Engineer: The target is an ABM domain-containing protein from Alphaproteobacteria: MANNKPKLFLFAVIQVKPEYFSAAKAALDEIIQPTLQEPGCHVFSAFVSKDRSDTLHLFECFENEDALNAHYAQDYTTSVFKKYETWLSAPVEVTKMYASSQVSWEQFHA

The starting binder is a nanobody, with residues numbered sequentially along each chain: QVQLVESGGGLVQPGGSLRLSCAASGFTFSRGKMTWVRQAPGKGPEWIADIEGEKPKIRDDSTKGRFTISRDNAKNTLYLQMTSLKPEDTALYYCTALYSVDGGGTRMFLYRGPGTQVTVSS

Folding the sequences together gives this model.
Amino acid sequence: MANNKPKLFLFAVIQVKPEYFSAAKAALDEIIQPTLQEPGCHVFSAFVSKDRSDTLHLFECFENEDALNAHYAQDYTTSVFKKYETWLSAPVEVTKMYASSQVSWEQFHA
Amino acid sequence: QVQLVESGGGLVQPGGSLRLSCAASGFTFSRGKMTWVRQAPGKGPEWIADIEGEKPKIRDDSTKGRFTISRDNAKNTLYLQMTSLKPEDTALYYCTALYSVDGGGTRMFLYRGPGTQVTVSS
């Protein structure tokens, strides 16, 4: 059985107004577990920037574009975006990627 | 200020048809990836169809080719044409907009409307 379709990886950069950083981090942290329970979610990891006090980062992996659509449809996802409407200092920046090889992707299966 | 307002829901008999509309304002509509999502009682949200640019995509398993998504950029309106409706199609239907400020999808906002109820009863 051949499953050759590449998984969809995302890097997201979230820049918030400094007074809302703690609230933004808390709101993001609350959706990590339910997102990881989505059938099509393989990776959903949040990070704080080492050098910028107002910046959160996400590293994400979904089975495909349909799985990402399902994630964006979730109540908890739309709720975070609603809260962020007034907290963001810039739009969420998203980079979509595929692994450069099967070996790269397999590191995230373990 | 972004608004998404759905309409066209209601009570319909099995086998019937409905056309849902989602009126959008407050962003450049043509740059939005527009999605129809439904949520039945006691279930999680289920995306049904999206349209990015002029390219529609319909979730195969849930609609079995009975639903058609379209958009009218001149009217800033998204549509969902539903036919051969079944009781299991009963749900709150709402639209979302994944709007890209740069047109390339790298700088985005996600918006959700309040929804319109569709009830299919025997």

Analyst: All the structures and binding outcomes here are computational predictions, and none has been measured.

Engineer: The first trial puts arginine in place of Lys57, in the binder's CDR2 loop. What happens?

Analyst: The predicted effect is negative. Lys57 forms a salt bridge with the target's Asp66, whereas the arginine variant cannot be placed reliably on the target. Both side chains are positive, so charge alone doesn't explain the result.

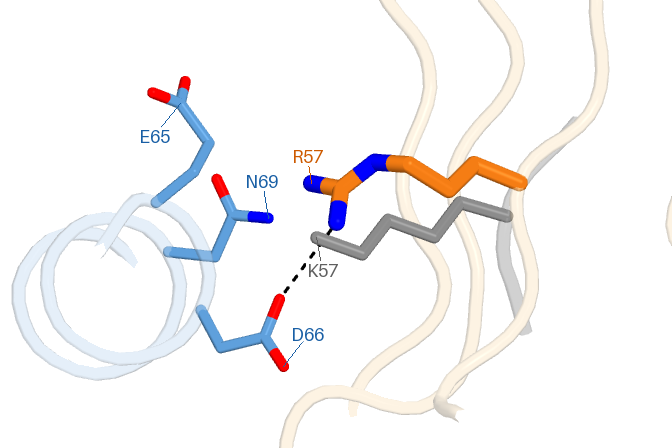
Arginine (new side chain, orange) in place of Lys57 (old side chain, gray), with target residues Glu65, Asp66 and Asn69 in blue. Dashes in these pictures mark polar contacts in a single prediction; some don't hold up in repeat predictions, and the text doesn't count them.

Engineer: What about valine in place of Arg107, tryptophan in place of Leu110 and arginine in place of Tyr111, all in the binder's CDR3?

Analyst: That design is predicted to bind much worse than the start. Originally, Arg107 rests on the target's Pro91, Leu110 on its Tyr72, Thr78 and Phe81, and Tyr111 on its Glu85. The variant has no dependable binding geometry. Tryptophan may crowd the leucine's site, but the three changes cannot be separated.

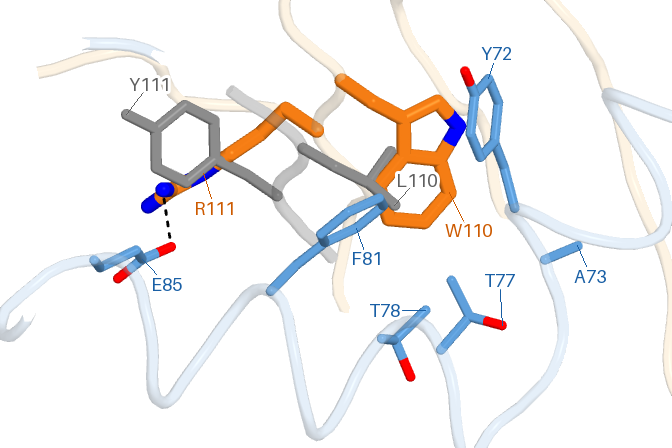
Tryptophan in place of Leu110 and arginine in place of Tyr111, with target Tyr72, Thr78, Phe81 and Glu85.

Engineer: And glycine in place of Asp50 in CDR2?

Analyst: It is expected to be a weaker binder, so the start remains the best design so far. Asp50 hydrogen-bonds to the target's Asn69, and glycine has no side chain to do that. This may be the cost, though the variant's placement is uncertain.

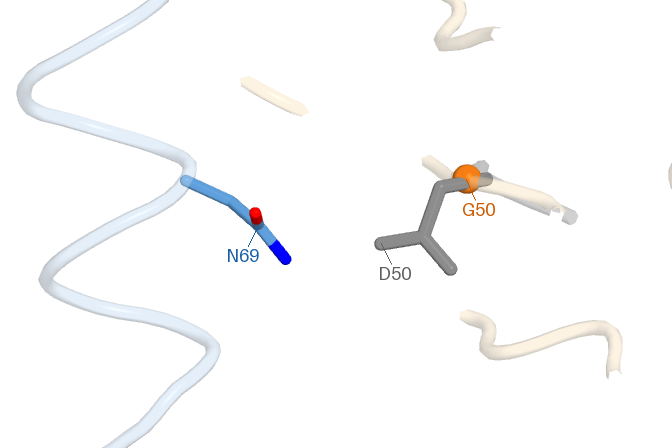
Glycine in place of Asp50, with target Asn69.

Engineer: How does methionine in place of Phe109 in CDR3 fare?

Analyst: It is predicted to bind much better, and becomes the best design so far. Phenylalanine lies against only the target's Pro91, while methionine also reaches Phe81, Tyr84 and Glu85. Its flexible, nonpolar chain probably settles into a surface that the rigid phenyl ring fits poorly.

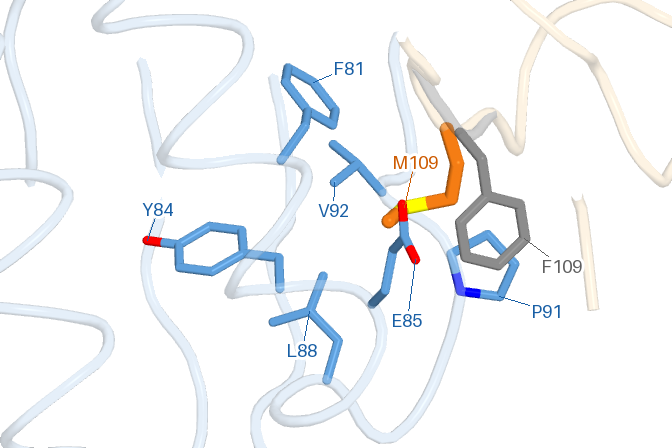
Methionine in place of Phe109, with target Phe81, Tyr84, Glu85 and Pro91.

Engineer: With Met109 carried forward, what does lysine in place of the binder's Leu110 do?

Analyst: The predicted effect is strongly negative. Leucine nestles among the target's Tyr72, Thr78 and Phe81, and with lysine no trustworthy arrangement emerges. Burying a charge in that largely nonpolar patch would likely be costly.

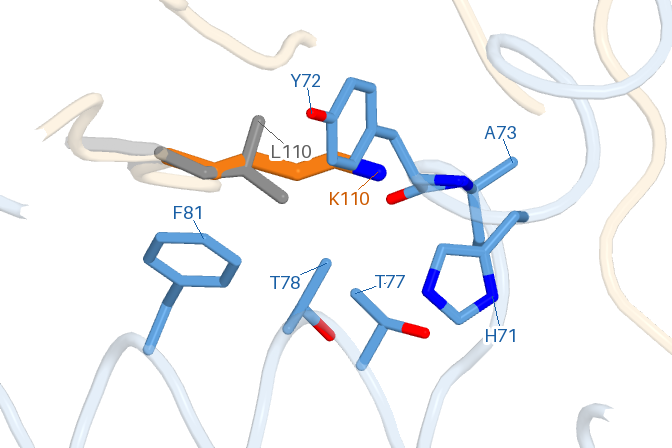
Lysine in place of Leu110, laid onto the earlier design's pose, with target Tyr72, Thr78 and Phe81.

Engineer: Suppose CDR3 has leucine in place of Val101.

Analyst: Then it is predicted to bind worse than the best design so far. Valine touches the target's Pro91, but the longer leucine makes no lasting contact, suggesting that the compact side chain fits better. A salt bridge appears between binder Lys33 and target Glu65 without making up the difference.

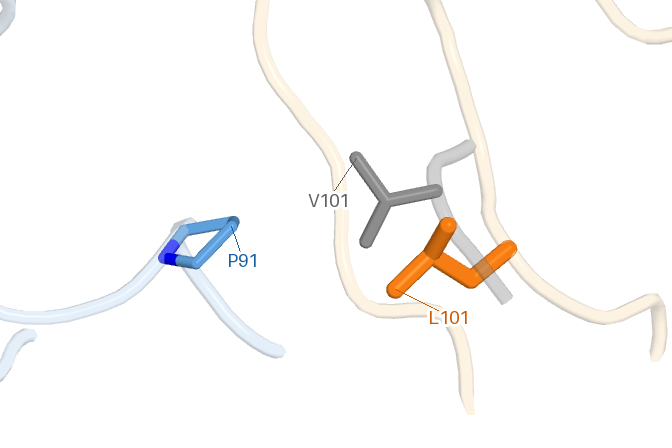
Leucine in place of Val101, with target Pro91.

Engineer: What about asparagine in place of the binder's Leu110?

Analyst: A much weaker binder is expected. It is unclear how this variant would sit, but a small polar amide seems a poor substitute for leucine against the target's Tyr72, Thr78 and Phe81. Together with lysine, it suggests that this site disfavors polar groups even when they are uncharged.

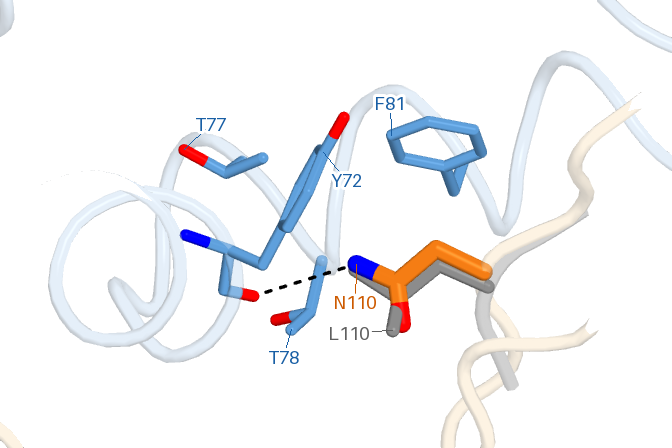
Asparagine in place of Leu110, with target Tyr72, Thr78 and Phe81.

Engineer: This trial gives the binder arginine in place of Lys57, phenylalanine in place of Met108 and asparagine in place of Met109. How does it compare?

Analyst: It is predicted to bind much worse. Arg57 keeps the salt bridge to target Asp66, and Phe108 keeps the backbone hydrogen bond to target Val92 and the contact with Val94. Asn109, however, only grazes the target's Phe81 and Glu85. That lost packing is a plausible cause, though it isn't isolated. New contacts from binder Lys33 to target Glu65 and binder Arg107 to target Glu93 don't compensate.

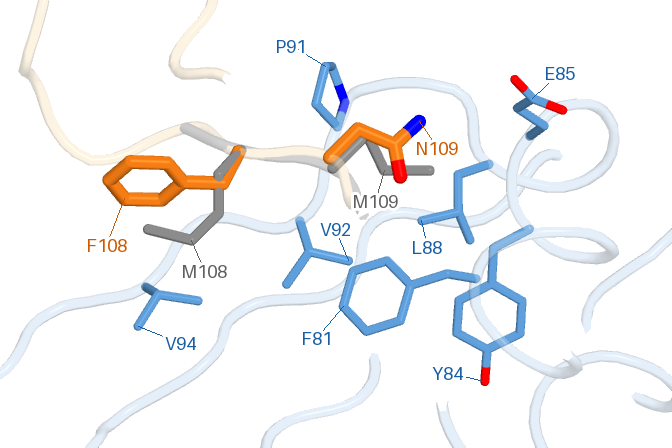
Phenylalanine in place of Met108 and asparagine in place of Met109, with target Phe81, Glu85, Val92 and Val94.

Engineer: What if CDR3 takes serine in place of Thr106, phenylalanine in place of Met108 and tryptophan in place of Met109?

Analyst: The predicted effect is positive, and all three changes enter the best design so far. Ser106 retains the backbone hydrogen bond to target Val94. Phe108 holds on to the target's Val92 and Val94 and adds its aromatic Tyr72 and Phe81. Trp109 keeps the target's Glu85 and Pro91, trading Phe81 and Tyr84 for Leu88 and Ala90. Binder Arg107 also meets target Glu93. The two aromatic side chains may cover the nonpolar surface well together, but no single change can take the credit.

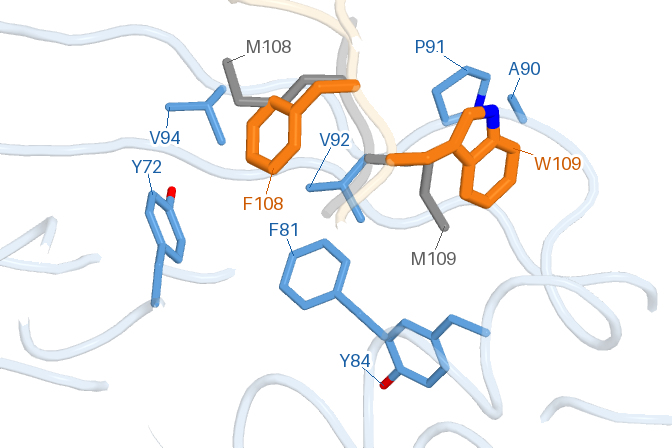
Phenylalanine in place of Met108 and tryptophan in place of Met109, with target Tyr72, Phe81, Ala90 and Pro91.

Engineer: From there, the binder gets methionine in place of Ser106, asparagine in place of Arg107 and methionine in place of Phe108. What follows?

Analyst: This is expected to be a much weaker binder. The backbone bonds to the target's Val92 and Val94 survive. But Asn107 touches target Pro91 and lacks arginine's packing and salt bridge with Glu93, while Met108 misses the target's Tyr72 and Phe81. Either loss could matter, and backbone pairing alone appears insufficient.

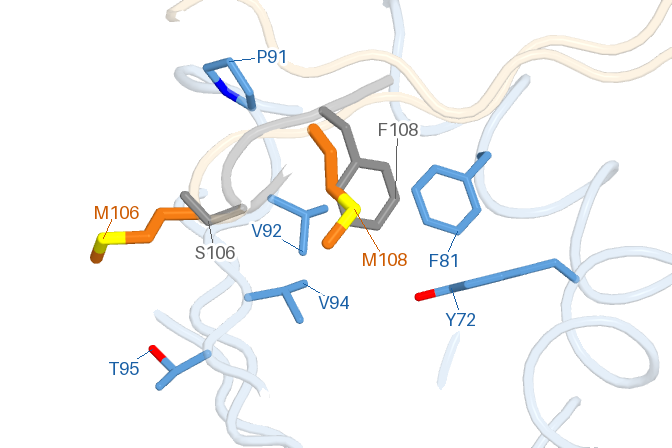
Methionine in place of both Ser106 and Phe108, with target Tyr72, Phe81, Val92 and Val94.

Engineer: And asparagine in place of the binder's Trp109, on its own?

Analyst: The predicted effect is strongly negative. Tryptophan spreads across the target's Glu85, Leu88, Ala90 and Pro91, whereas asparagine merely brushes Leu88 and Pro91. This single change points to broad packing at 109 as important. A new hydrogen bond from binder Gln39 to target Asp75 doesn't offset it.

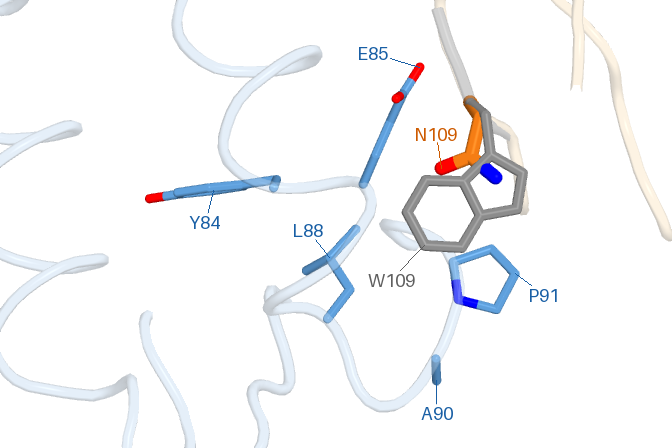
Asparagine in place of Trp109, with target Glu85, Leu88, Ala90 and Pro91.

Engineer: How about isoleucine in place of Phe108, methionine in place of Trp109 and histidine in place of Leu110 in CDR3?

Analyst: That combination is predicted to bind much worse. The replaced residues cover the target from Tyr72 and Phe81 across to Pro91 and Val94, and the new complex is too uncertain to describe. Methionine was favorable at 109 earlier, so suspicion falls on the branched isoleucine or the more polar histidine, without singling out either.

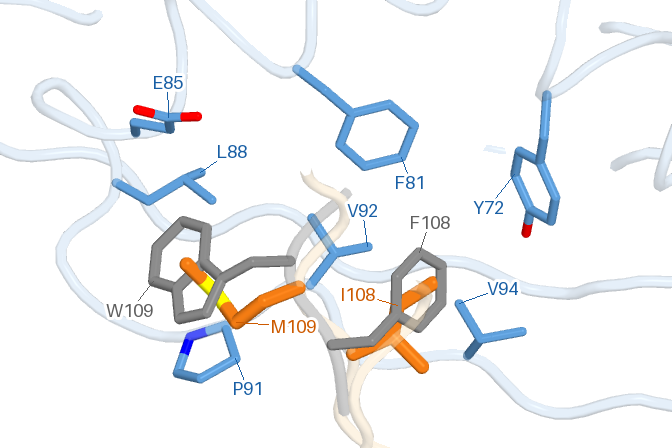
Isoleucine in place of Phe108 and methionine in place of Trp109, with target Tyr72, Phe81, Pro91 and Val94.

Engineer: What does phenylalanine in place of Ile58 in CDR2 do?

Analyst: It is predicted to bind better, making this the best design so far. Neither side chain has a consistent contact with the target. The binder's framework Gln39 gains a hydrogen bond to target Asp75, so the effect may be indirect, but the contacts don't show how it arises.

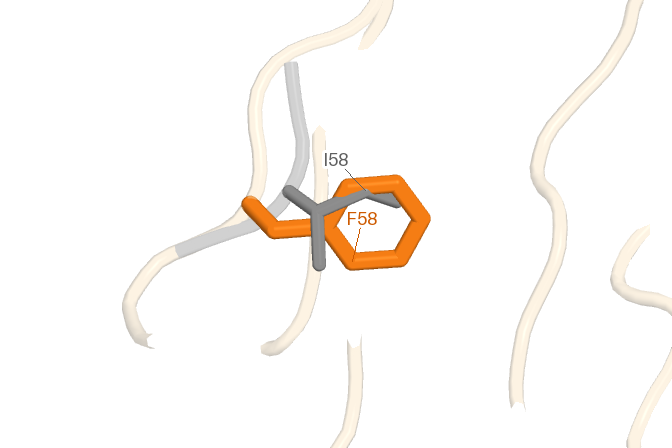
Phenylalanine in place of Ile58, with no target residue near enough to draw.

Engineer: Keeping Phe58, what happens with aspartate in place of Leu98 in CDR3?

Analyst: The expected result is a much weaker binder. Leucine leans on the target's Tyr72, and aspartate holds no stable contact. A short, charged side chain probably prefers water to that aromatic ring.

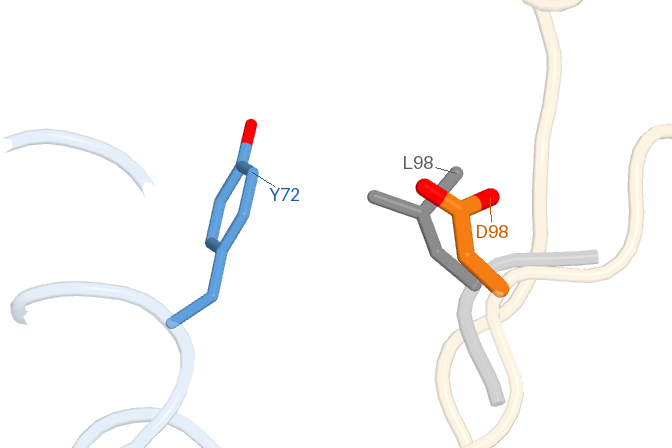
Aspartate in place of Leu98, with target Tyr72.

Engineer: And a binder with threonine in place of Ser106, methionine in place of Phe108 and valine in place of Trp109?

Analyst: It is predicted to bind much worse. Both backbone bonds persist, but Met108 loses the target's Tyr72 and Phe81, and Val109 reaches only its Pro91. Binder Tyr111 also leaves target Glu85, while the bridge from binder Lys33 to target Glu65 returns. Reduced packing is the likely explanation, with each change's share unknown.

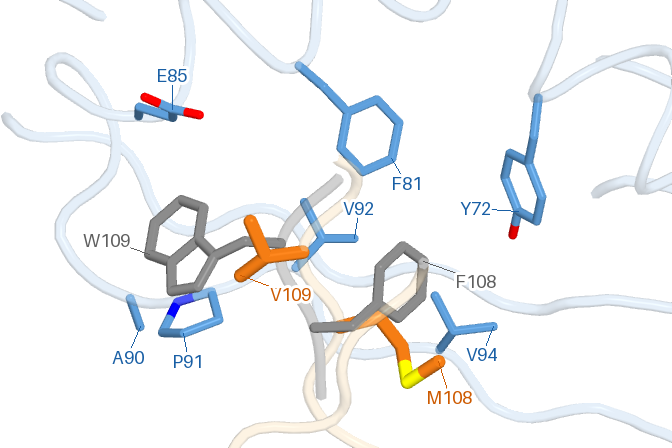
Methionine in place of Phe108 and valine in place of Trp109, with target Tyr72, Phe81, Glu85 and Pro91.

Engineer: What about proline in place of the binder's Phe108?

Analyst: Its predicted effect is strongly negative. Proline still touches target Val94, but loses Tyr72, Phe81 and the backbone bond to Val92. It has neither an aromatic ring nor a backbone NH to donate, which plausibly explains both kinds of loss. Neighboring contacts shift too: binder Trp109 swaps target Ala90 for Tyr84, and binder Tyr111 loses target Glu85.

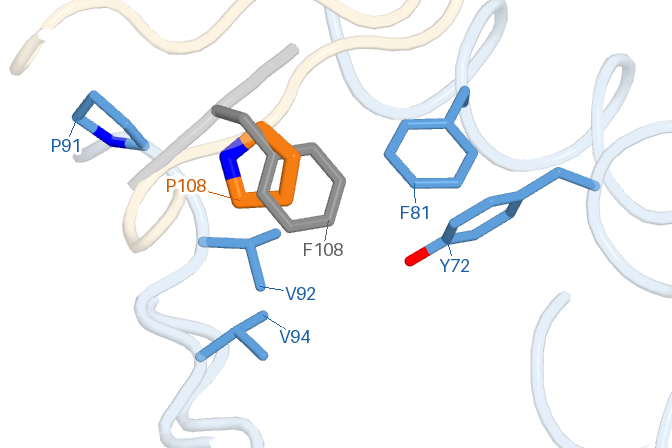
Proline in place of Phe108, with target Tyr72, Phe81, Val92 and Val94.

Engineer: How does the binder fare with serine in place of Lys57, threonine in place of Ser106 and asparagine in place of Trp109?

Analyst: It is expected to be a much weaker binder. Thr106 preserves the backbone bond to target Val94, but Ser57 loses the salt bridge to target Asp66, and Asn109 only skims the target's Phe81, Pro91 and Val92. Asparagine alone already carried a large predicted penalty, so any added cost of losing the bridge is unclear.

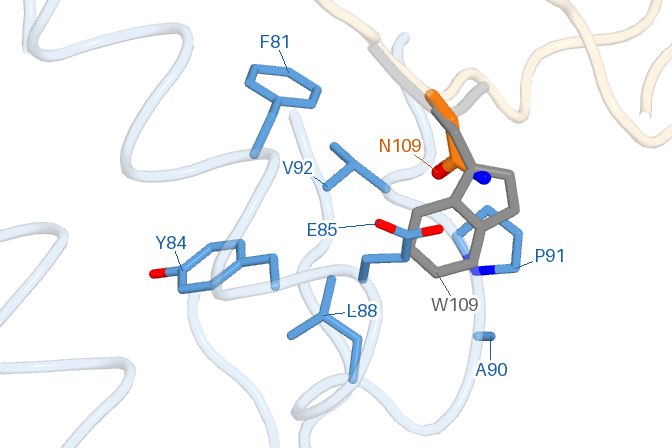
Asparagine in place of Trp109, with target Phe81, Pro91 and Val92.

Engineer: Which design is best overall?

Analyst: The one with phenylalanine in place of Ile58, serine in place of Thr106, phenylalanine in place of Met108 and tryptophan in place of Phe109. It is predicted to bind much better than the start, and its interface is modelled with confidence.

Its sequence is: QVQLVESGGGLVQPGGSLRLSCAASGFTFSRGKMTWVRQAPGKGPEWIADIEGEKPKFRDDSTKGRFTISRDNAKNTLYLQMTSLKPEDTALYYCTALYSVDGGGSRFWLYRGPGTQVTVSS

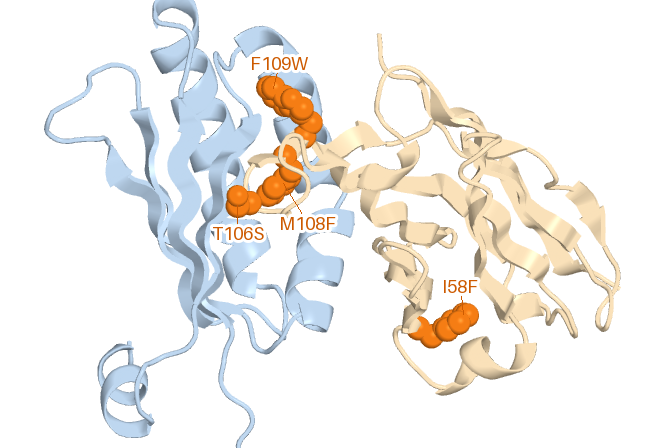
The whole final complex, with the target pale blue, the binder pale orange and the side chains that differ from the start as orange spheres.

Engineer: What does this target want from a binder?

Analyst: The predictions favor a CDR3 whose backbone at 106 and 108 pairs with the target's strand at Val94 and Val92, while its side chains cover the adjoining nonpolar surface. In the best combination, Phe108 and Leu110 share the target's Tyr72 and Phe81, with Leu98 also against that tyrosine and the compact Val101 against target Pro91. Position 109 favors a nonpolar side chain that makes broad contact, as methionine and tryptophan do. Phenylalanine's limited contact there suggests that fit matters beyond bulk.

Around this core, the predictions favor keeping binder Asp50 for target Asn69 and binder Lys57 for target Asp66, along with binder Phe58, whose role is unexplained. The binder's framework also meets the target through residues such as Trp47 and Arg112, though no trial tests them.

They disfavor polar or charged replacements for the binder's Leu98 and Leu110, small side chains at 109 and proline at 108. An extra polar contact elsewhere is not expected to make up for lost packing at these positions.